Scientist: A binder for the bacterial ATP synthase epsilon chain faces a mixed surface, where greasy side chains lie among acidic and basic ones. How does an antibody Fv cover the former without stranding the latter?

Target: MNLKIFLPSQVLMEEKVSKIVAEGAEGSFGLLPGHIDFTTALVPGLLAIFSTKGQKELLAIDEGVLVKRGPDVWISTRNAVRNTDLGRAKHLVEEQFKTLDEREKMARSATAKLEADIIRRFMELKKNV

Starting Fv, heavy chain (HC) and light chain (LC): VH: QVQLQESGGGLVNLGGSMTLSCVASGFTFSDYSMSWVRQTPEKTLELVAAIEEFINYKYYPDTLKGRVTISRDNAKKTLYLQMSSLNFEDTALYYCARSELSFLTFDYWGQGTTVTVSS VL: DIELTQSPPSLPVSLGDQVSISCRSSQSLLTFGGDNKLHWYLQKPGQSPKLVIYKASNRFSGVPDRFSGSGSGTDFTLKISRVAAEDLGLYFCSQTYQTPPTFGSGTKLEIK

Predicted starting complex, target first:
């Protein structure tokens, strides 16, 4: 799988990976190269990626969207940190969520709701094909 | 055969604005990320803007943010670059470029369109 | 930003020569997935750039096998085993490891 992670101001990574484990609105999930096309919202949490040689990297990732189309996986998120351990990742996730002011909370909530509605609509159209 | 044809360059006054266009043919335009890359008179290459093919992610270098906009029309197979507040450093040959193998790795380039900023 | 330093800036040659062009990165371009995000372009006189080598060592479609790329991490080399007239021009390395993508300053391959 070809993984791309986009932040608003930069491309965080473009990597070849064998497996992804992420946290979605409906719980934790894994992605393998043979999975069907898939779109979901991500919640603030951990992202684990696995190299073709079995190496693992842990990332802290904020709210966003994950899209799988064929061999390609795109993640768009407001914030992410690479090369972290479990303790640092959990701390970063909690600090990012806990530092929201009221305007920032409303903007993130509206964005997440819109993204979830788009994903739901996309999944409905795919079923009817 | 892949073809990319830029247009819209020319002479423009300092502080002015312009829009460049790139018409694509010979491939499924919507399947590829597209970029604008410029070459200065000193032959230095710089990314100006890029647009990702599926999620429509748009990237701009920090030095250009706020005064350039990339867009695409997949039905017309056309890529656009809008530039404003032009300065002398924007004088360059502007290329339209396609990426297939990796994001921001340019496998096909157009012939370019020249932008000259004068006072 | 990642700086790419090319050497030499100019390389006078005779046809049939074997040549090497160097590109050094200010930081490692080796990804978690094992790819080196370093690419080589050739701009022939009066033409636009064309991709020659991607990911350090992979020849792009239609590129002759006299072109080879090597290196990993910070140090990369483009080799041409027997220079032909069609190989003359300006060579750039480029990195896509980190945004903004950046280009080397170029190496001009020209006849002595």

Colleague: Every structure and outcome here is a computer prediction, with nothing measured in an assay. Numbering runs sequentially along each chain; antibody residues carry HC or LC, and unprefixed residues are the target's. Initially, HC CDR-H2 covers F6 and W74, while LC CDR-L1 meets E14 and E15.

Scientist: HC Y59 rests on Q10, HC F103 touches V11 and bonds through its backbone to E14, and LC D35 has no steady partner. Do HC Y59->L, HC F103->Y and LC D35->Q make the association less stable?

Colleague: Yes, much less stable, by prediction. No reliable pose emerges, so the contacts cannot say which mutation is responsible. The starting design remains the incumbent.

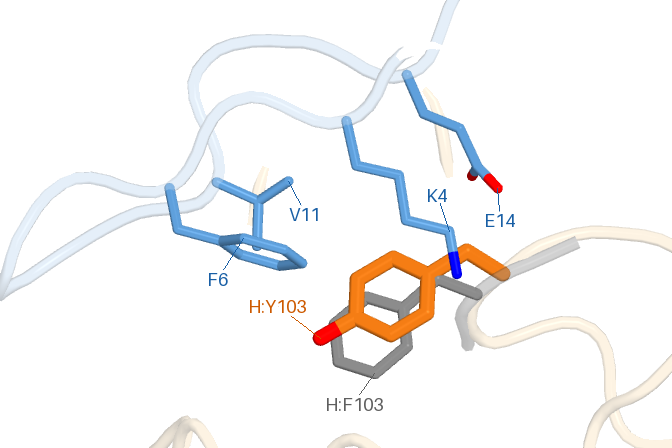
HC F103->Y is overlaid on the earlier pose near K4, F6, V11 and E14, with the old side chain gray, the new orange and target residues blue. Here and below, any dashes link polar atoms that lie close in one sampled model; a bond that most other predictions lack is treated as absent in the text.

Scientist: HC E53 grazes K4 and W74, HC F54 covers V67, R69 and W74, and HC Y57 touches F6 and V11 while hydrogen-bonding to the L7 and Q10 backbone. LC F32 lies against I49 to S51 and Q55 to E57. Are HC E53->D, HC F54->M, HC Y57->F and LC F32->W bad news for binding?

Colleague: No, they are predicted to be good news, and all carry forward. HC D53 has no steady contact, HC M54 keeps its predecessor's partners, and HC F57 trades the hydrogen bonds for packing on S9 and Q10. LC W32 adds packing on E15, and HC D31 gains a salt bridge to R69. Broader packing may help, but no mutation earns individual credit.

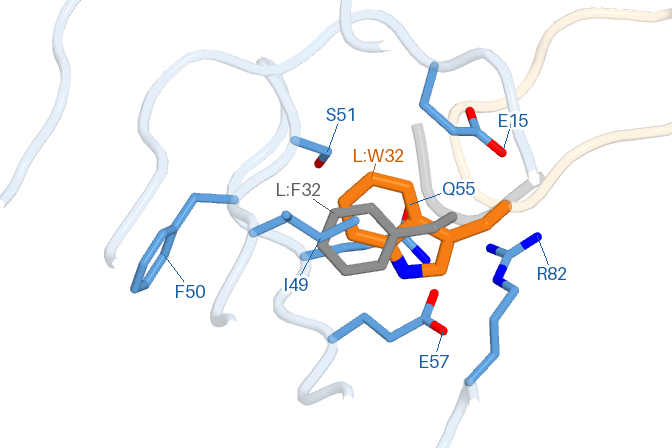
LC F32->W is shown beside E15, I49, F50, S51, Q55 and E57.

Scientist: HC S30 and HC D53 lack steady partners, HC F57 covers F6 and S9 to V11, and HC F103 touches F6, V11 and E14. What happens with HC S30->A, HC D53->E, HC F57->M and HC F103->Y?

Colleague: Predicted binding gets far weaker, with no dependable pose, so the incumbent stays. HC F103->Y recurs, and its hydroxyl may suit the greasy F6 and V11 poorly, but it is never tested alone.

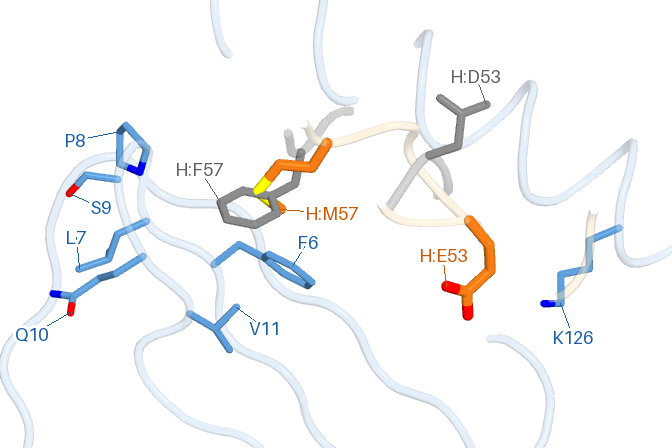
HC F57->M and HC D53->E are shown with F6, S9, Q10, V11 and K126.

Scientist: HC D31 pairs with R69, HC D53 is free, the LC G33 backbone bonds to E15, and LC K37 pairs with E14. Will HC D31->V, HC D53->P, LC G33->R and LC K37->Q engage the target more strongly?

Colleague: No, far less strongly in the prediction, and none is kept. The pose is uncertain, though removing the charges that pair with R69 and E14 is a plausible cost.

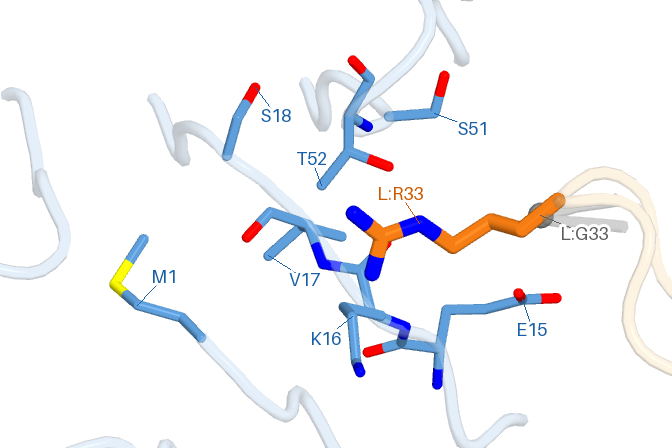
LC G33->R is overlaid on the earlier pose near E15, K16 and V17.

Scientist: HC I55 packs against F6, W74 and S76, HC F57 against F6 and S9 to V11, and HC Y59 against S9. Summarise the consequence of HC I55->L, HC F57->Y and HC Y59->W.

Colleague: Greatly reduced predicted binding, leaving the incumbent in place. These look conservative, and the starting design accommodates HC Y57. Without a trustworthy pose, the drop goes unexplained.

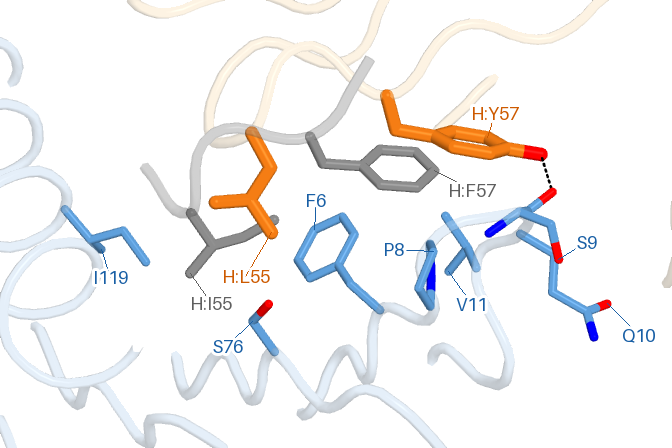
HC F57->Y and HC I55->L are shown with F6, Q10, V11 and S76.

Scientist: HC S102 and LC K37 both bond to E14, HC I55 sits on F6, W74 and S76, and HC D53 is unengaged. Do HC D53->Y, HC I55->L, HC S102->K and LC K37->N destabilise the association?

Colleague: Yes, the computed association is far less stable, so all are dropped. No clear pose forms. Replacing both of those E14 partners may matter, and a new lysine nearby evidently does not rescue this combination.

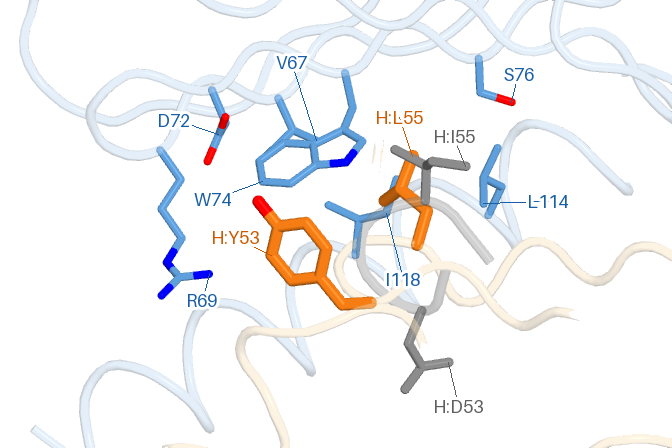
HC I55->L and HC D53->Y are overlaid on the earlier pose near V67, R69, W74 and S76.

Scientist: HC D31 pairs with R69, HC M54 covers V67, R69 and W74, HC F103 touches F6, V11 and E14, and LC T31 bonds to E15. Are HC D31->Y, HC M54->F, HC F103->D and LC T31->S bad news?

Colleague: Yes, very bad news for predicted binding, and the incumbent stands. The pose is unresolved, but aspartate would put a charge against greasy residues and near the acidic E14, a possible penalty.

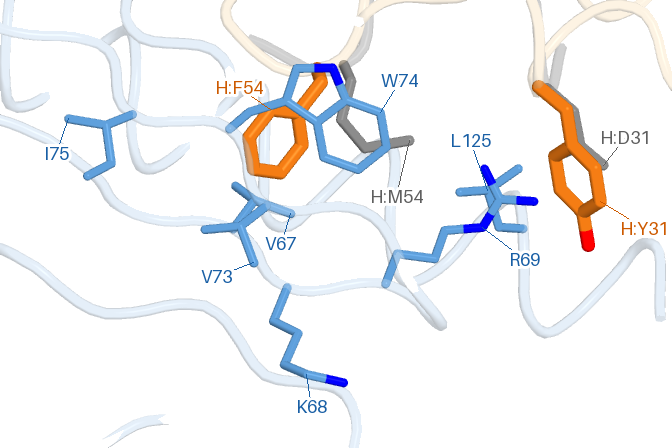
HC M54->F and HC D31->Y are overlaid on the earlier pose near V67, R69 and W74.

Scientist: HC E52 pairs with K4, touches F6 and hydrogen-bonds to W74. HC M54 covers V67, R69 and W74, and LC W32 spans E15, I49 to S51 and Q55 to E57. What if we go with HC E52->F, HC M54->F and LC W32->F?

Colleague: Modelled binding gets weaker, so these are set aside. HC F52 packs on F6 and V11, HC F54 on W74 and F122, and LC F32 swaps packing on E15 for V17. LC D35 gains a salt bridge to K16, but those to K4 and R69 disappear, as does the W74 hydrogen bond. Extra rings probably cannot replace that polar pairing.

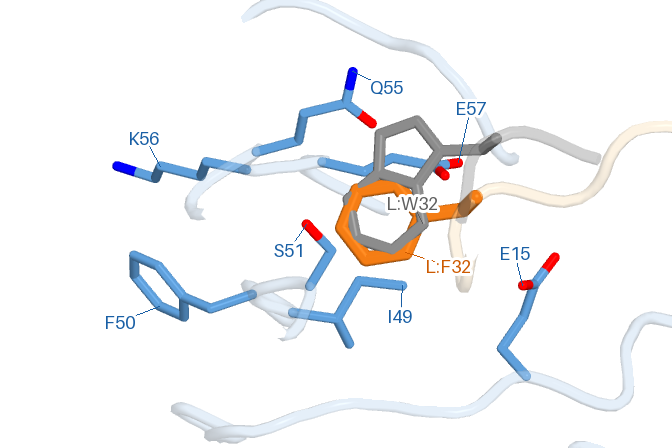
LC W32->F is shown beside E15, I49, F50, S51 and Q55.

Scientist: LC G33 offers E15 only a backbone hydrogen bond. Will LC G33->S alone engage the target more strongly?

Colleague: Yes, it is predicted to bind more strongly, and becomes the incumbent. Serine keeps that bond, adds hydrogen bonds to E15 and the K16 backbone, and packs against both. LC W32 also reaches V17. A small hydroxyl side chain probably satisfies these polar groups without crowding them.

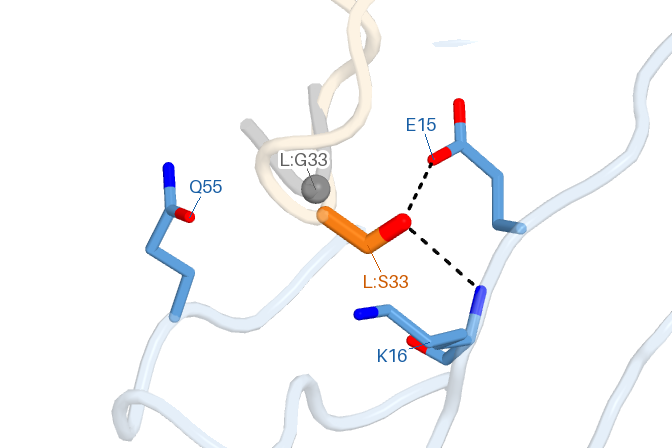
LC G33->S is shown with E15, K16 and Q55.

Scientist: HC I55 contacts F6, W74 and S76, while HC N56 and HC E100 hold nothing steadily. Summarise the consequence of HC I55->P, HC N56->M and HC E100->K.

Colleague: Enhanced predicted binding, and all join the incumbent. HC P55 meets F122 and HC M56 meets I119, both helical residues, while HC K100 stays unengaged. HC F57 leaves S9 and Q10 for a more hydrophobic site, and the HC S30 backbone bonds to K126. HC E52 pairs with K4, and HC D53 replaces HC D31 at R69. Proline may reshape the loop to bury more greasy surface, though its share is not isolated.

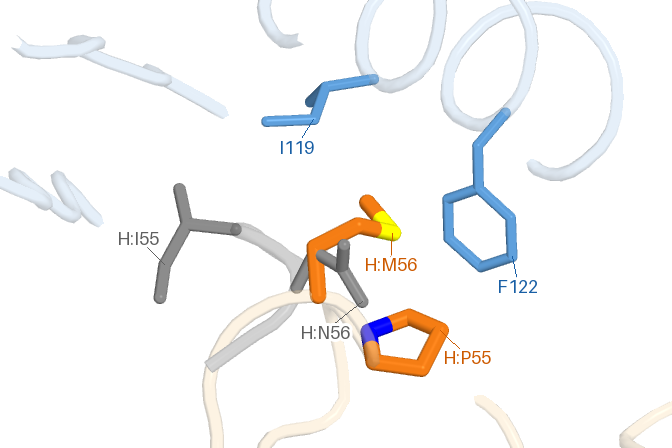
HC I55->P and HC N56->M are shown near I119 and F122, with the old binder overlaid on the new pose.

Scientist: HC D53 now pairs with R69 and touches W74, close to the acidic D72. HC P55 rests on F122, and HC F57 contacts F6, V67, W74, I75, S76 and I119. Do HC D53->E, HC P55->L and HC F57->R make the association less stable?

Colleague: Yes, predicted stability falls sharply, so the incumbent holds. The pose shifts: HC E53 keeps only W74, HC L55 moves to W74 and S76, and HC R57 touches F6 and bonds to S76. HC E52 loses K4 and its W74 hydrogen bond. Arginine's charge probably suits the hydrophobic site poorly, though the other mutations may contribute.

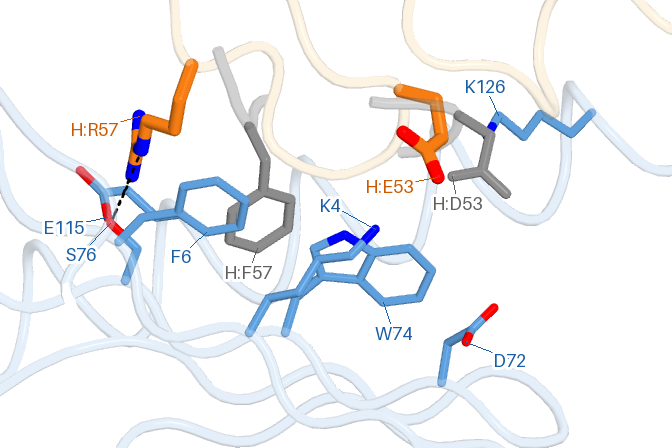
HC F57->R and HC D53->E are shown with K4, F6, D72, W74 and S76.

Scientist: With that ring seated among F6, V67, W74 and I119, is HC F57->V alone bad news?

Colleague: Yes, very bad news in the prediction, and phenylalanine stays. No credible pose remains. Valine is hydrophobic too, but is probably too short to fill the space.

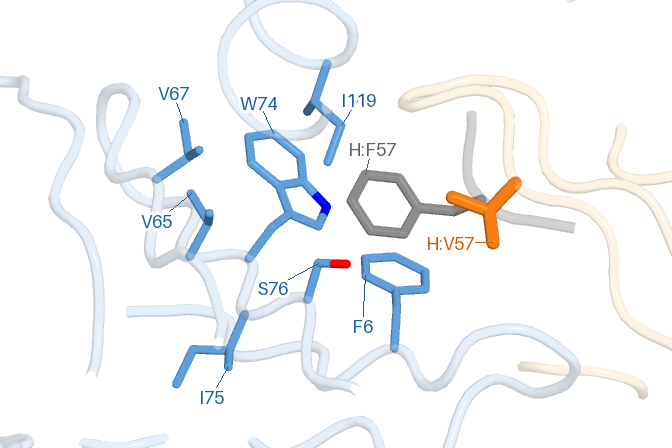
HC F57->V is shown with F6, V67, W74, I75, S76 and I119.

Scientist: HC E52 holds K4, F6 and W74, HC F57 fills its hydrophobic site, HC L101 has no steady contact, and LC D35 pairs with K16. What happens with HC E52->W, HC F57->R, HC L101->G and LC D35->T?

Colleague: Computed binding gets much weaker, and none carries forward. With no settled pose, I can only suspect the removal of the acids facing K4 and K16, along with the lost phenylalanine.

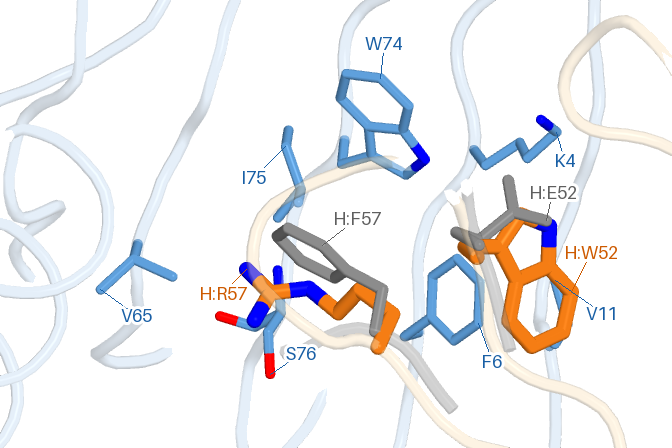
HC F57->R and HC E52->W are overlaid on the earlier pose near K4, F6, W74 and S76.

Scientist: HC F57 still lies between F6, V67, W74 and I119. Will HC F57->Y, adding just a hydroxyl, engage the target more strongly?

Colleague: No, far less strongly by prediction, so it is not kept. Tyrosine touches F6 and V11 and bonds to the Q10 backbone, much as in the starting design. HC M54 and HC P55 gain contacts with W74, and HC S102 with E14, but HC E52 loses its packing on K4 and its hold on W74. The hydroxyl probably draws the ring toward a polar partner and out of the hydrophobic site.

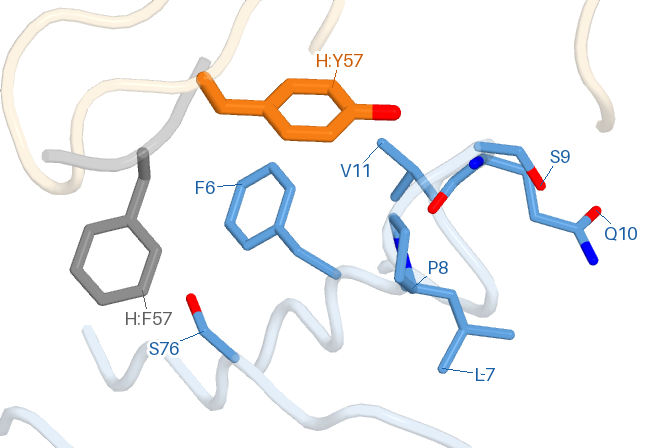
HC F57->Y is shown with F6, L7, Q10, V11 and S76.

Scientist: Which design is best overall?

Colleague: The incumbent combining HC E53->D, HC F54->M, HC I55->P, HC N56->M, HC Y57->F, HC E100->K, LC F32->W and LC G33->S. It is predicted to bind far better than the start, with a confidently modelled interface.

Final design: VH: QVQLQESGGGLVNLGGSMTLSCVASGFTFSDYSMSWVRQTPEKTLELVAAIEDMPMFKYYPDTLKGRVTISRDNAKKTLYLQMSSLNFEDTALYYCARSKLSFLTFDYWGQGTTVTVSS VL: DIELTQSPPSLPVSLGDQVSISCRSSQSLLTWSGDNKLHWYLQKPGQSPKLVIYKASNRFSGVPDRFSGSGSGTDFTLKISRVAAEDLGLYFCSQTYQTPPTFGSGTKLEIK

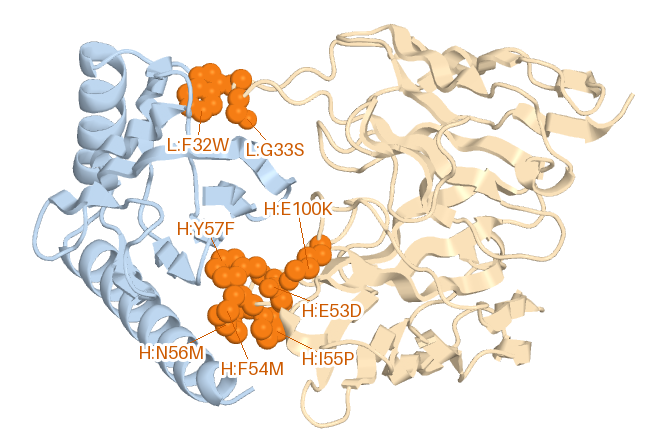
The whole complex is shown with the target pale blue, the binder pale orange and side chains differing from the start as orange spheres.

Scientist: So what does this target want?

Colleague: The predictions favor hydrophobic cover over F6, V67, W74, I119 and F122, centred on phenylalanine at HC 57, with HC M54, HC P55 and HC M56 alongside. They also favor a small hydrogen-bonding serine at LC 33, facing E15 and K16. Those preferences at HC 57 and LC 33 are the best supported, since single mutations test them.

On evidence from combined mutations, they favor broad aromatics at LC 32, against I49 and F50, and HC 103, against V11. Matched charges complete the interface: HC E52 with K4, HC D53 with R69, LC D35 with K16 and LC K37 with E14. Avoid stripping those charges, and once HC 57 occupies the hydrophobic site, avoid shrinking its ring or adding a hydroxyl.